The target is the beta-lactamase hydrolase-like protein phosphatase-like domain-containing protein from Gammaproteobacteria.

Target sequence: MKQDYLQMRVLELAPQVYVSGQVFESDLKMVADQAVRSIVNNRLDDETVGQPKSADLAKAAEALGMNFVHFPLESRSISKETATEFAKVCDTLERPVLVFSATGVRSTKAWEMAEPEMTKV

Starting minibinder sequence: MILNEWYVKRGDNAFMIFLFYDKKSGSFTLKIYQFDLKNRKIIYEEKKVEDDDDLKIKLKDGSILDLGKIGLVSSEEADKIAEKIIKEVEEFLK

Backbone model:
Amino acid sequence: MKQDYLQMRVLELAPQVYVSGQVFESDLKMVADQAVRSIVNNRLDDETVGQPKSADLAKAAEALGMNFVHFPLESRSISKETATEFAKVCDTLERPVLVFSATGVRSTKAWEMAEPEMTKV
Amino acid sequence: MILNEWYVKRGDNAFMIFLFYDKKSGSFTLKIYQFDLKNRKIIYEEKKVEDDDDLKIKLKDGSILDLGKIGLVSSEEADKIAEKIIKEVEEFLK
């Protein structure tokens, strides 16, 4: 019997911009209860067996009153241009915004590539 | 900061794996704790992560543990699995 586990963590990348790993339909009520207003999916559909379809997540999120955007990012190469467009899309969304990918790495890297001036310490 | 954690059982080995993000350096690190329950041995590894390919862990039997592609269950079910693995590790450490 396979006994695998992934626990979703939500980390703040910027004021009211959060990142996590994969979001499932069963997570969406909790996400909405934490006052998240917008969700961005950075995964391509069909990356992993058992991965929720983006369209299905969108319908479930919207039924709970949240905005949903599908913005796929390639895991191995993210151009500065794509990262900038991703950040612009996130900036148009009602905050708090939760962005996700398989583990959050891809989403985090894209965000950090796009906003070097806004990430100054 | 921990971005993800995985609790995995493969045969007589329990794995506790953590993905850390360091905001100052912008780097990701996997911290991999392998508990060999039969031989009572603990193996620790760190691995820098630049992309999803670095989330693949080659096991001694030649198989790949791909952390980015591990099938998921609800958060409640995932917590139950983690609790079971944590308890096995606690018994191992006694």
């Amino acid at each position: 019997m396979k006994q695998d586990y992934l626990q979703m963590r939500v980390l703040e990348l910027a004021p009211q911009v959060y990142v996590s790993g994969q979001v499932f339909e069963s997570d969406l009520k909790m996400v909405a209860d934490q006052a998240v207003r917008s969700i961005v999916n950075n995964r391509l559909d069909d990356e992993t067996v058992g991965q929720p379809k983006s369209a299905d997540l969108a319908k479930a999120a919207e039924a709970l009153g949240m905005n949903f955007v599908h913005f796929p990012l390639e895991s191995r190469s993210i151009s500065k241009e794509t990262a900038t467009e991703f950040a612009k899309v996130c900036d148009t969304l009602e905050r708090p915004v939760l962005v996700f990918s398989a583990t959050g790495v891809r989403s985090t890297k894209a965000w950090e590539m796009a906003e070097p001036e806004m990430t100054k310490v | 900061m921990i971005l993800n954690e995985w609790y995995v059982k493969r045969g007589d080995n329990a794995f506790m794996i953590f993905l850390f993000y360091d905001k100052k350096s912008g780097s990701f690190t996997l911290k991999i704790y392998q508990f060999d329950l039969k031989n009572r041995k603990i193996i620790y590894e760190e691995k820098k992560v630049e992309d999803d390919d670095d989330l693949k862990i080659k096991l001694k039997d030649g198989s790949i543990l791909d952390l980015g592609k591990i099938g998921l269950v609800s958060s409640e079910e995932a917590d139950k699995i983690a609790e079971k693995i944590i308890k096995e590790v606690e018994e191992f450490l006694k």

All structures and binding outcomes here are computed predictions, not experimental measurements.

## Trial 1: E50D

The binder's loop residue Glu50 hydrogen-bonds through its backbone to target Lys109. Does E50D weaken binding?

Result: No, predicted binding looks unaffected, and the starting design remains the running best. Asp50 makes the same bond, so shortening the side chain probably matters little because the backbone does the work.

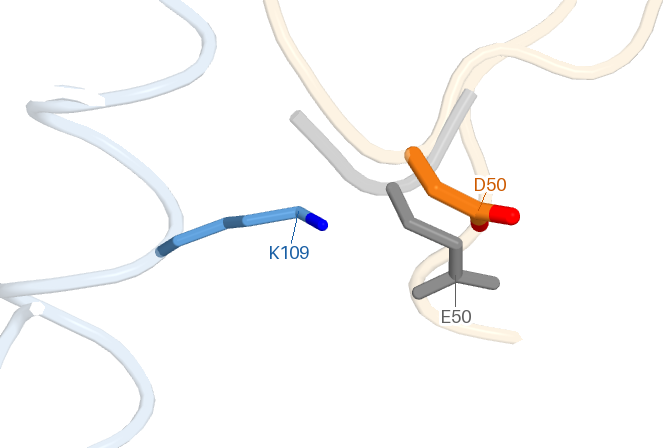
E50D beside target Lys109, with the old side chain in gray, the new one in orange and the target in blue. Dashes in these pictures mark polar contacts in a single prediction; some don't hold up in repeat predictions, and the text doesn't count them.

## Trial 2: G68V and I81Y

Gly68, in the binder's first helix, grazes target Thr48 and Thr103, while Ile81, in its second helix, rests against target Gln3 and Tyr5. Should G68V and I81Y go into the affinity-maturation round?

Result: Yes; the pair is predicted to boost binding, and both swaps join the running best. Val68 packs against target Ala102, whereas Tyr81 has no lasting contact. Elsewhere, binder Asp52 gains a backbone hydrogen bond to target Ser75, and the binder loses some contacts with target Tyr5, Gln7 and Thr103. Valine may fill space that glycine leaves empty, but neither swap is tested alone.

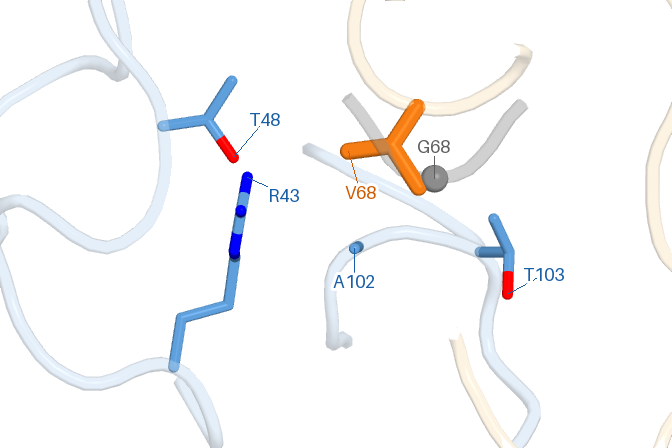
G68V with target Arg43, Thr48, Ala102 and Thr103.

## Trial 3: N4L

Asn4, on the binder's first strand, hydrogen-bonds to the backbone of target Thr103. Is binding preserved in the N4L variant?

Result: No, predicted binding is reduced, so Asn4 stays. Leu4 lies against target Leu6 and Thr103, but the pose shifts and binder Leu3, Trp6 and Glu50 lose contacts. Leucine's side chain cannot form a hydrogen bond, which suggests that the asparagine amide helps position this strand.

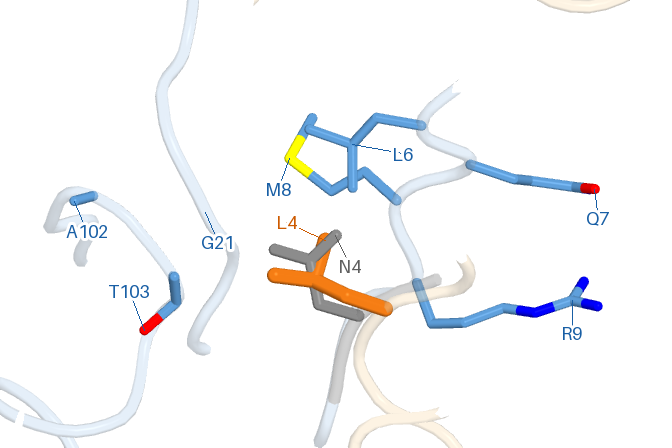
N4L with target residues including Leu6, Ala102 and Thr103.

## Trial 4: M1F and K80L

Met1 begins the binder's first strand and touches target Leu11; Lys80, in the binder's second helix, has no stable partner on the target. True or false: compared with the running best, M1F with K80L changes binding very little.

Result: True, according to the prediction, and neither swap is kept. Phe1 reaches target Val10 as well as Leu11, and Leu80 remains unengaged. Binder Leu3 and Tyr21 lose some packing, so gains and losses may cancel.

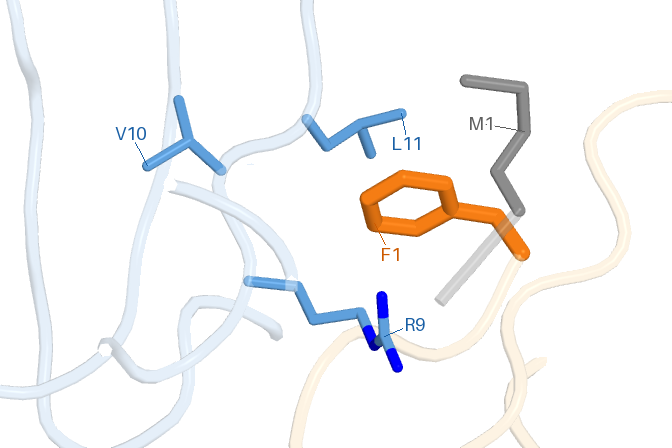
M1F with target Arg9, Val10 and Leu11.

## Trial 5: Y21F and L72I

Tyr21, on the binder's second strand, lies against target Thr108 and Glu112 and hydrogen-bonds to the latter. The binder's loop residue Leu72 nestles among target Gln22, Phe24, Thr48 and Gln51. Do Y21F and L72I together weaken or strengthen the binder's grip?

Result: They weaken the modelled grip and are dropped. Phe21 keeps the packing but lacks the hydroxyl for the bond. Ile72 meets target Leu6 and Phe24 in a shifted pose, and binder Val68 leaves target Ala102. Isoleucine, branching closer to the backbone, may fit poorly, though the two swaps' effects cannot be separated.

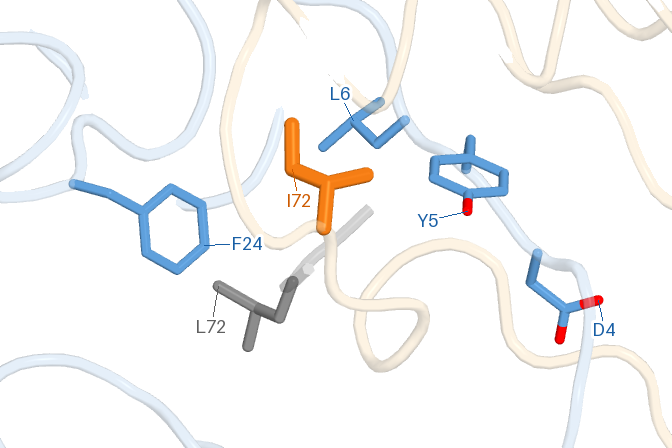
L72I with target Asp4, Tyr5, Leu6 and Phe24, the old binder overlaid on the new pose.

## Trial 6: L3F

On the binder's first strand, Leu3 contacts target Leu11, Gly104 and Val105. Does L3F improve binding to the target?

Result: No, it makes predicted binding worse, and Leu3 stays. Phe3 touches target Leu11, Val19, Thr103 and Gly104, but the binder loses hydrogen bonds to target Lys109 and Asp27. The ring suits a nonpolar patch chemically, yet its bulk may disturb the fit elsewhere.

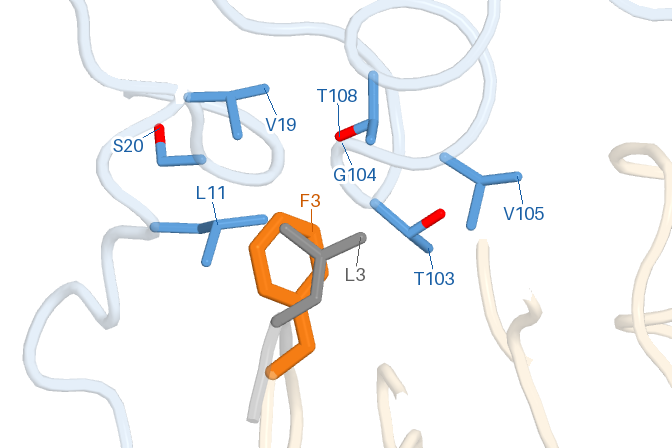
L3F with target residues including Leu11, Val19, Gly104 and Val105.

## Trial 7: E50K

Binder Glu50 holds target Lys109 through a backbone hydrogen bond. Does reversing its charge with E50K weaken binding?

Result: No, computed binding looks unaffected, and the running best stands. Lys50 keeps the backbone bond, again suggesting that the side chain is secondary here. The hydrogen bond from binder Tyr21 to target Glu112 disappears at no evident cost.

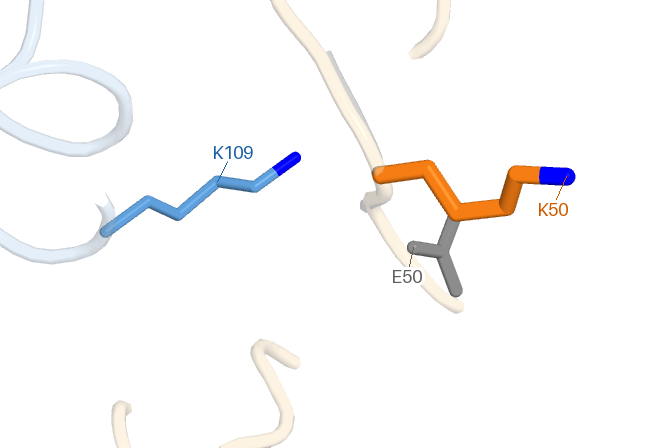
E50K beside target Lys109.

## Trial 8: I2L

Ile2, on the binder's first strand, makes no consistent contact with the target. Should I2L go into the affinity-maturation round?

Result: Yes; it is predicted to boost binding and enters the running best. Leu2 only brushes target Leu11, and binder Tyr21 loses its hydrogen bond to target Glu112. These contacts do not explain the gain.

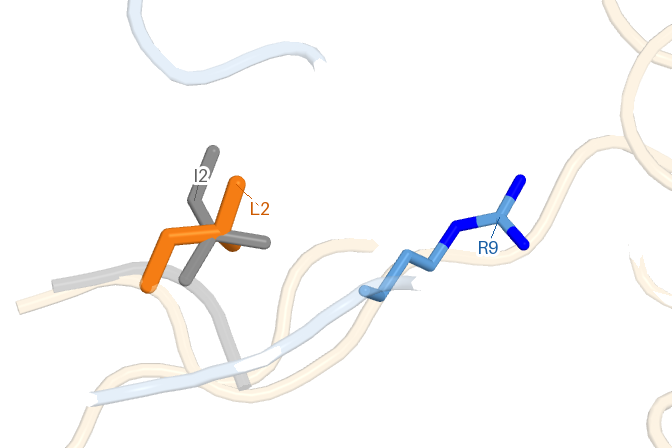
I2L beside target Arg9.

## Trial 9: W6Y and I64E

Trp6, on the binder's first strand, leans on target Thr103, while Ile64, on its sixth strand, has no regular target contact. Is binding preserved in the variant carrying W6Y and I64E?

Result: No, predicted binding is greatly reduced, and both swaps are discarded. The smaller Tyr6 hardly reaches target Thr103, and Glu64 finds no partner on the target. Lost ring packing could be responsible, as could a new charge unsettling the binder's own fold.

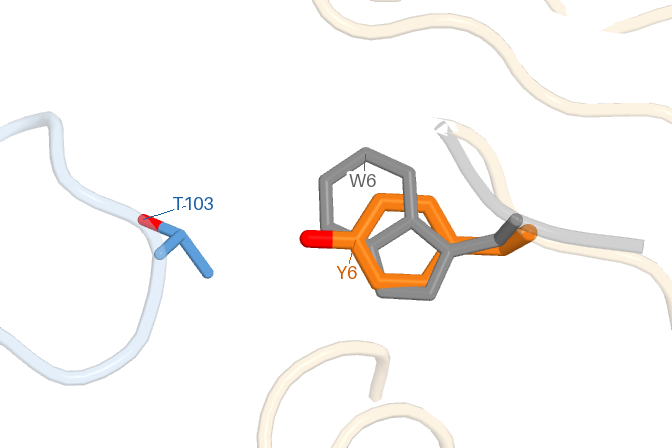
W6Y beside target Thr103.

## Trial 10: D52N

The binder's loop residue Asp52 forms a salt bridge with target Arg106 and a hydrogen bond with target Ser75, while sitting near the like charge of target Glu47. True or false: compared with the running best, D52N changes binding very little.

Result: False; modelled binding deteriorates sharply, so Asp52 stays. Asn52 makes only glancing contact with target Arg106, and a new salt bridge from binder Glu50 to target Lys109 does not compensate. Asparagine is nearly the same size as aspartate, so the missing charge is the likely cause.

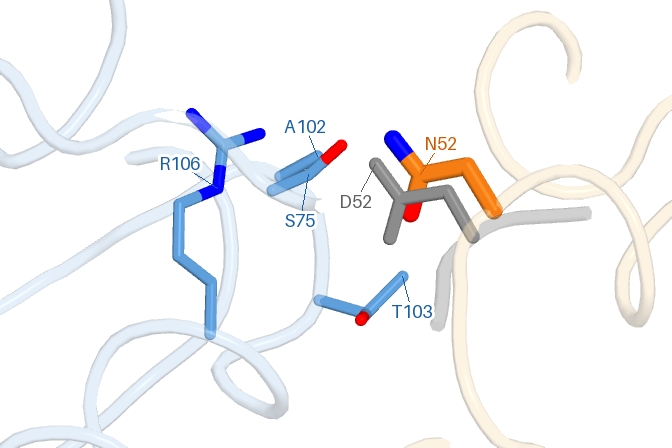
D52N with target Ser75, Ala102, Thr103 and Arg106.

## Trial 11: D79L

In the binder's second helix, Asp79 lightly touches target Tyr5 and Gln7. Would you expect D79L to weaken or strengthen the grip on the target?

Result: Neither; the predicted grip is essentially unchanged, and the swap is not kept. Leu79 has no persistent target contact, so this position probably contributes little.

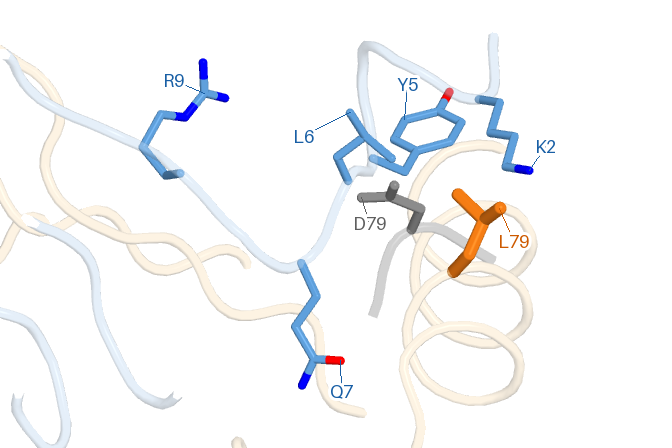
D79L with target residues including Tyr5, Gln7 and Arg9.

## Trial 12: D52Y

Binder Asp52 pairs with target Arg106 and hydrogen-bonds to target Ser75. Does D52Y improve binding?

Result: No, predicted binding is worse, and Asp52 is retained. Tyr52 merely skims target Ser75 and Arg76, and the salt bridge is gone. Both neutral replacements lose ground, suggesting that attraction to target Arg106 outweighs any repulsion from target Glu47.

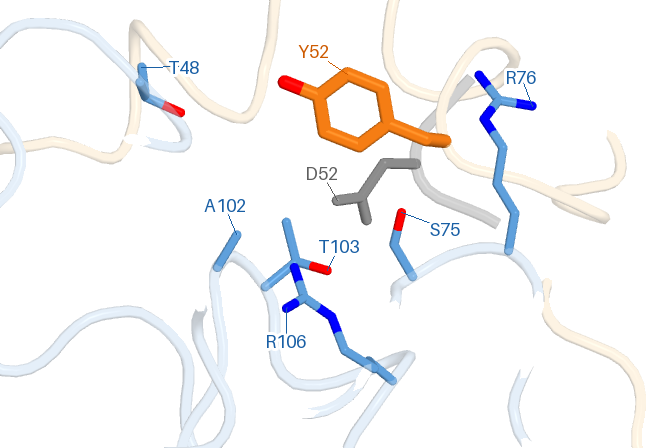
D52Y with target residues including Ser75, Arg76 and Arg106.

## Trial 13: K23A and S74G

Two binder loop residues make faint contacts: Lys23 with target Leu13 and Glu112, and Ser74 with target Phe24, Ser26 and Asp27. Do K23A and S74G together weaken binding?

Result: Yes, predicted binding falls steeply, and neither is carried forward. Ala23 and Gly74 have no steady hold on the target, and binder Leu3, Asn4 and Asp52 each lose an interaction. Removing lysine's charge or loosening a loop with glycine might disturb the wider interface, but this trial cannot tell which matters.

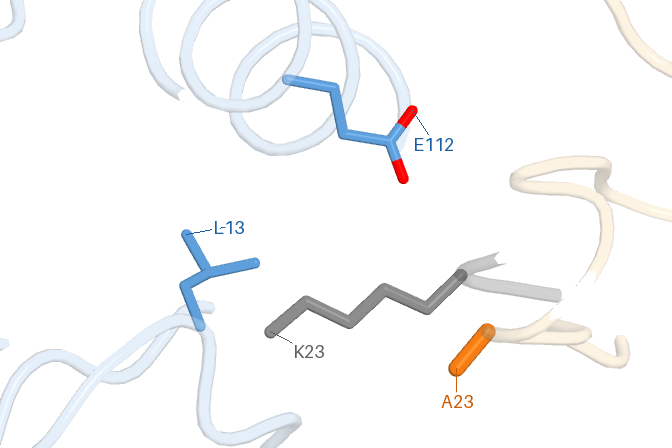
K23A with target Leu13 and Glu112.

## Trial 14: M1F

Binder Met1, now next to Leu2, still rests on target Leu11. Should M1F on its own go into the affinity-maturation round?

Result: No; it is predicted to undermine binding, so Met1 stays. Phe1 contacts target Leu11 without adding a partner, and binder Ser75 loses its backbone hydrogen bond to target Asp27. The neutral outcome in trial 4 came with K80L and before I2L, so the ring's effect may depend on context.

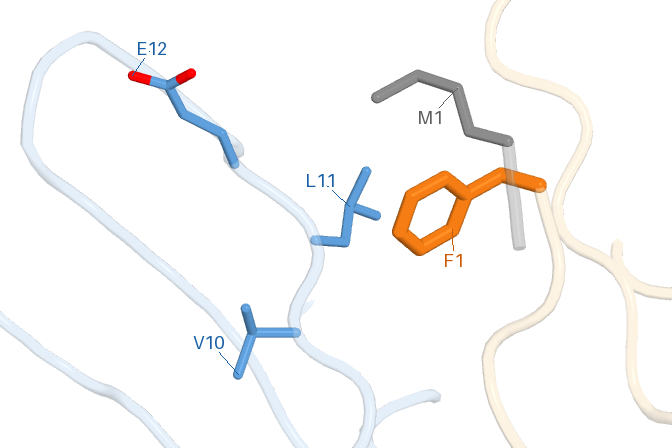
M1F with target Val10, Leu11 and Glu12.

## Trial 15: S74N and S75T

Binder Ser74 grazes target Phe24, Ser26 and Asp27. Beside it, in the second helix, binder Ser75 touches target Met8 and hydrogen-bonds to target Asp27 through both backbone and side chain. Is binding preserved with S74N and S75T?

Result: No, computed binding is much reduced, and both serines stay. Asn74 makes no lasting contact, while Thr75 loses the bonds and only brushes target Asp27. Threonine's branch may crowd this close approach, although the asparagine could also be responsible.

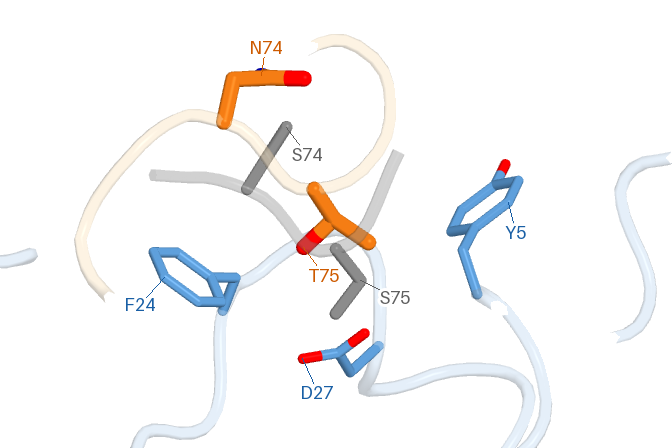
S74N and S75T with target Tyr5, Phe24 and Asp27, the old binder overlaid on the new pose.

## Trial 16: L19E

Leu19, on the binder's second strand, just reaches target Thr103 and Val105. True or false: compared with the running best, L19E changes binding very little.

Result: False; predicted binding deteriorates badly, and Leu19 stays. Glu19 does gain a hydrogen bond to target Thr103. That bond probably cannot repay the cost of moving a charge out of water and into partly nonpolar surroundings.

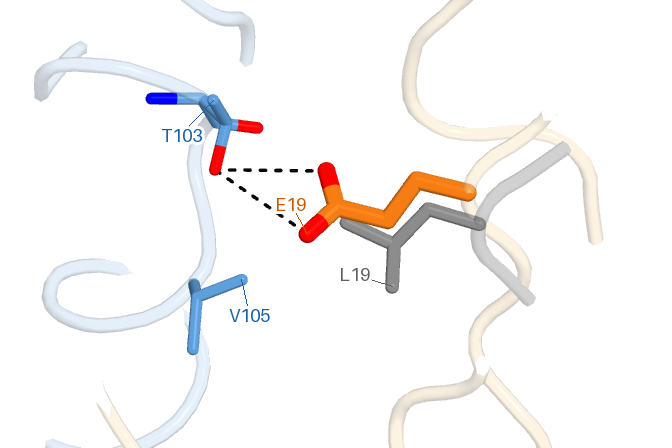
L19E with target Thr103 and Val105.

## Trial 17: L72K

From its loop, binder Leu72 contacts target Gln22, Phe24, Thr48, Gly50 and Gln51. Can you say whether L72K weakens or strengthens the grip?

Result: It greatly weakens the predicted grip and is set aside. Lys72 retains only target Phe24, the pose shifts, and binder Val68 comes off target Ala102. A positive charge may be unwelcome here, perhaps because target Arg43 is nearby.

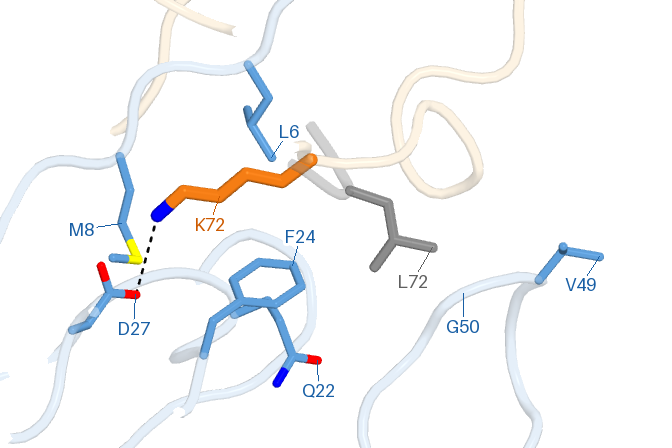
L72K with target residues including Gln22, Phe24 and Gly50.

## Trial 18: L72E

Binder Leu72 occupies the same patch, between target Gln22 and Phe24 and the target loop carrying Thr48. Does L72E improve binding?

Result: No, the prediction is roughly neutral, and Leu72 stays. Glu72 forms a salt bridge with target Arg43 and both touches and hydrogen-bonds to target Thr48. These polar interactions appear to offset the lost packing, and the contrast with lysine suggests that the sign of the charge matters.

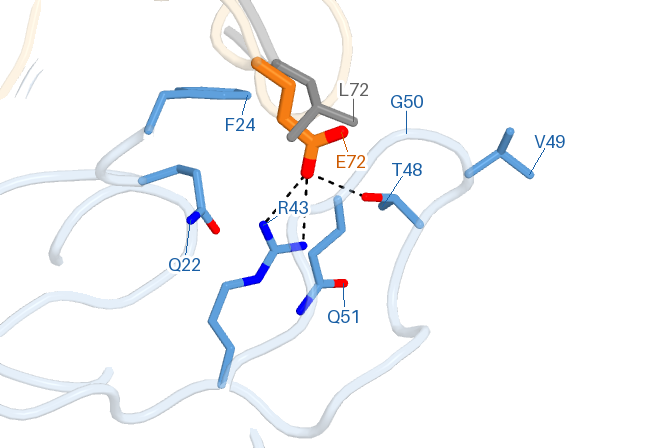
L72E with target residues including Phe24, Arg43 and Thr48.

## Trial 19: S75M

Binder Ser75 sits against target Met8, with backbone and side-chain hydrogen bonds to target Asp27. Does S75M weaken binding?

Result: No, it strengthens predicted binding and joins the running best. Met75 gives up the side-chain bond, keeps the backbone one, and packs against target Met8, Asp27 and Met30. Its flexible, unbranched chain probably reaches nonpolar surface that serine and threonine cannot.

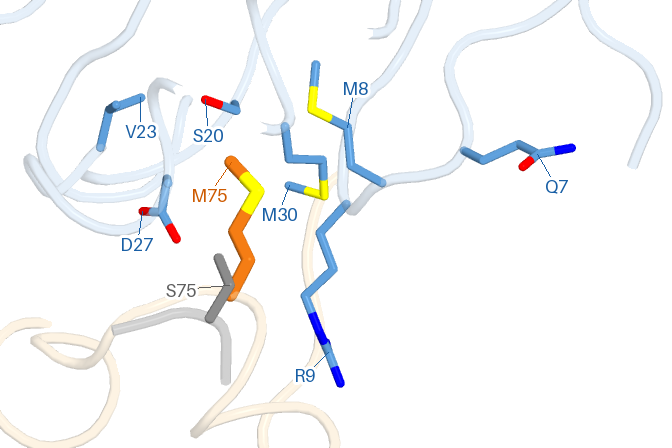
S75M with target residues including Met8, Asp27 and Met30.

## What this target wants

The overall best design carries I2L, G68V, S75M and I81Y. It is predicted to bind far better than the start, with a confidently modelled interface.

Final sequence: MLLNEWYVKRGDNAFMIFLFYDKKSGSFTLKIYQFDLKNRKIIYEEKKVEDDDDLKIKLKDGSILDLVKIGLVSMEEADKYAEKIIKEVEEFLK

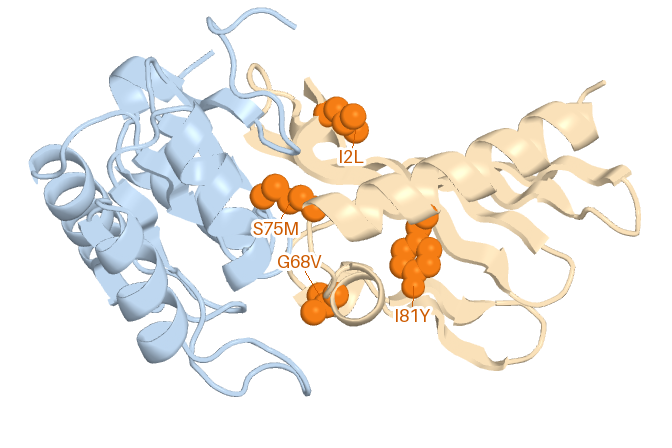
The final complex, with the target in pale blue, the binder in pale orange and the side chains that differ from the start as orange spheres.

The predictions favor a binder that covers the target's stretch from Ala102 to Val105 with nonpolar side chains, here Leu3, Trp6, Phe28, Leu55 and Val68. They also favor two polar anchors: an amide at binder position 4 for the backbone of target Thr103, and a negative charge at position 52 for target Arg106. Salt bridges from binder Glu5 and Asp53 to target Arg9 and Arg76 add to the modelled interface but, like binder Phe28 and Leu55, are never varied.

Binder position 75 does best with methionine, which reaches target Met8 and Met30 while keeping the backbone bond to target Asp27. Binder position 72 accepts leucine for packing or glutamate for pairing with target Arg43. Leucine is favored at position 2 for no clear reason, and positions 50 and 79 tolerate the swaps tried.

On the binder, the predictions argue against neutralizing Asp52, making Asn4 nonpolar, or placing phenylalanine at 1 or 3, glutamate at 19 or lysine at 72. Swaps at 6, 21, 23, 64 and 74 are tested only in pairs that lose ground, so they call for caution without being individually ruled out. As binder Leu19 suggests, even a residue with little target contact can matter greatly to predicted binding.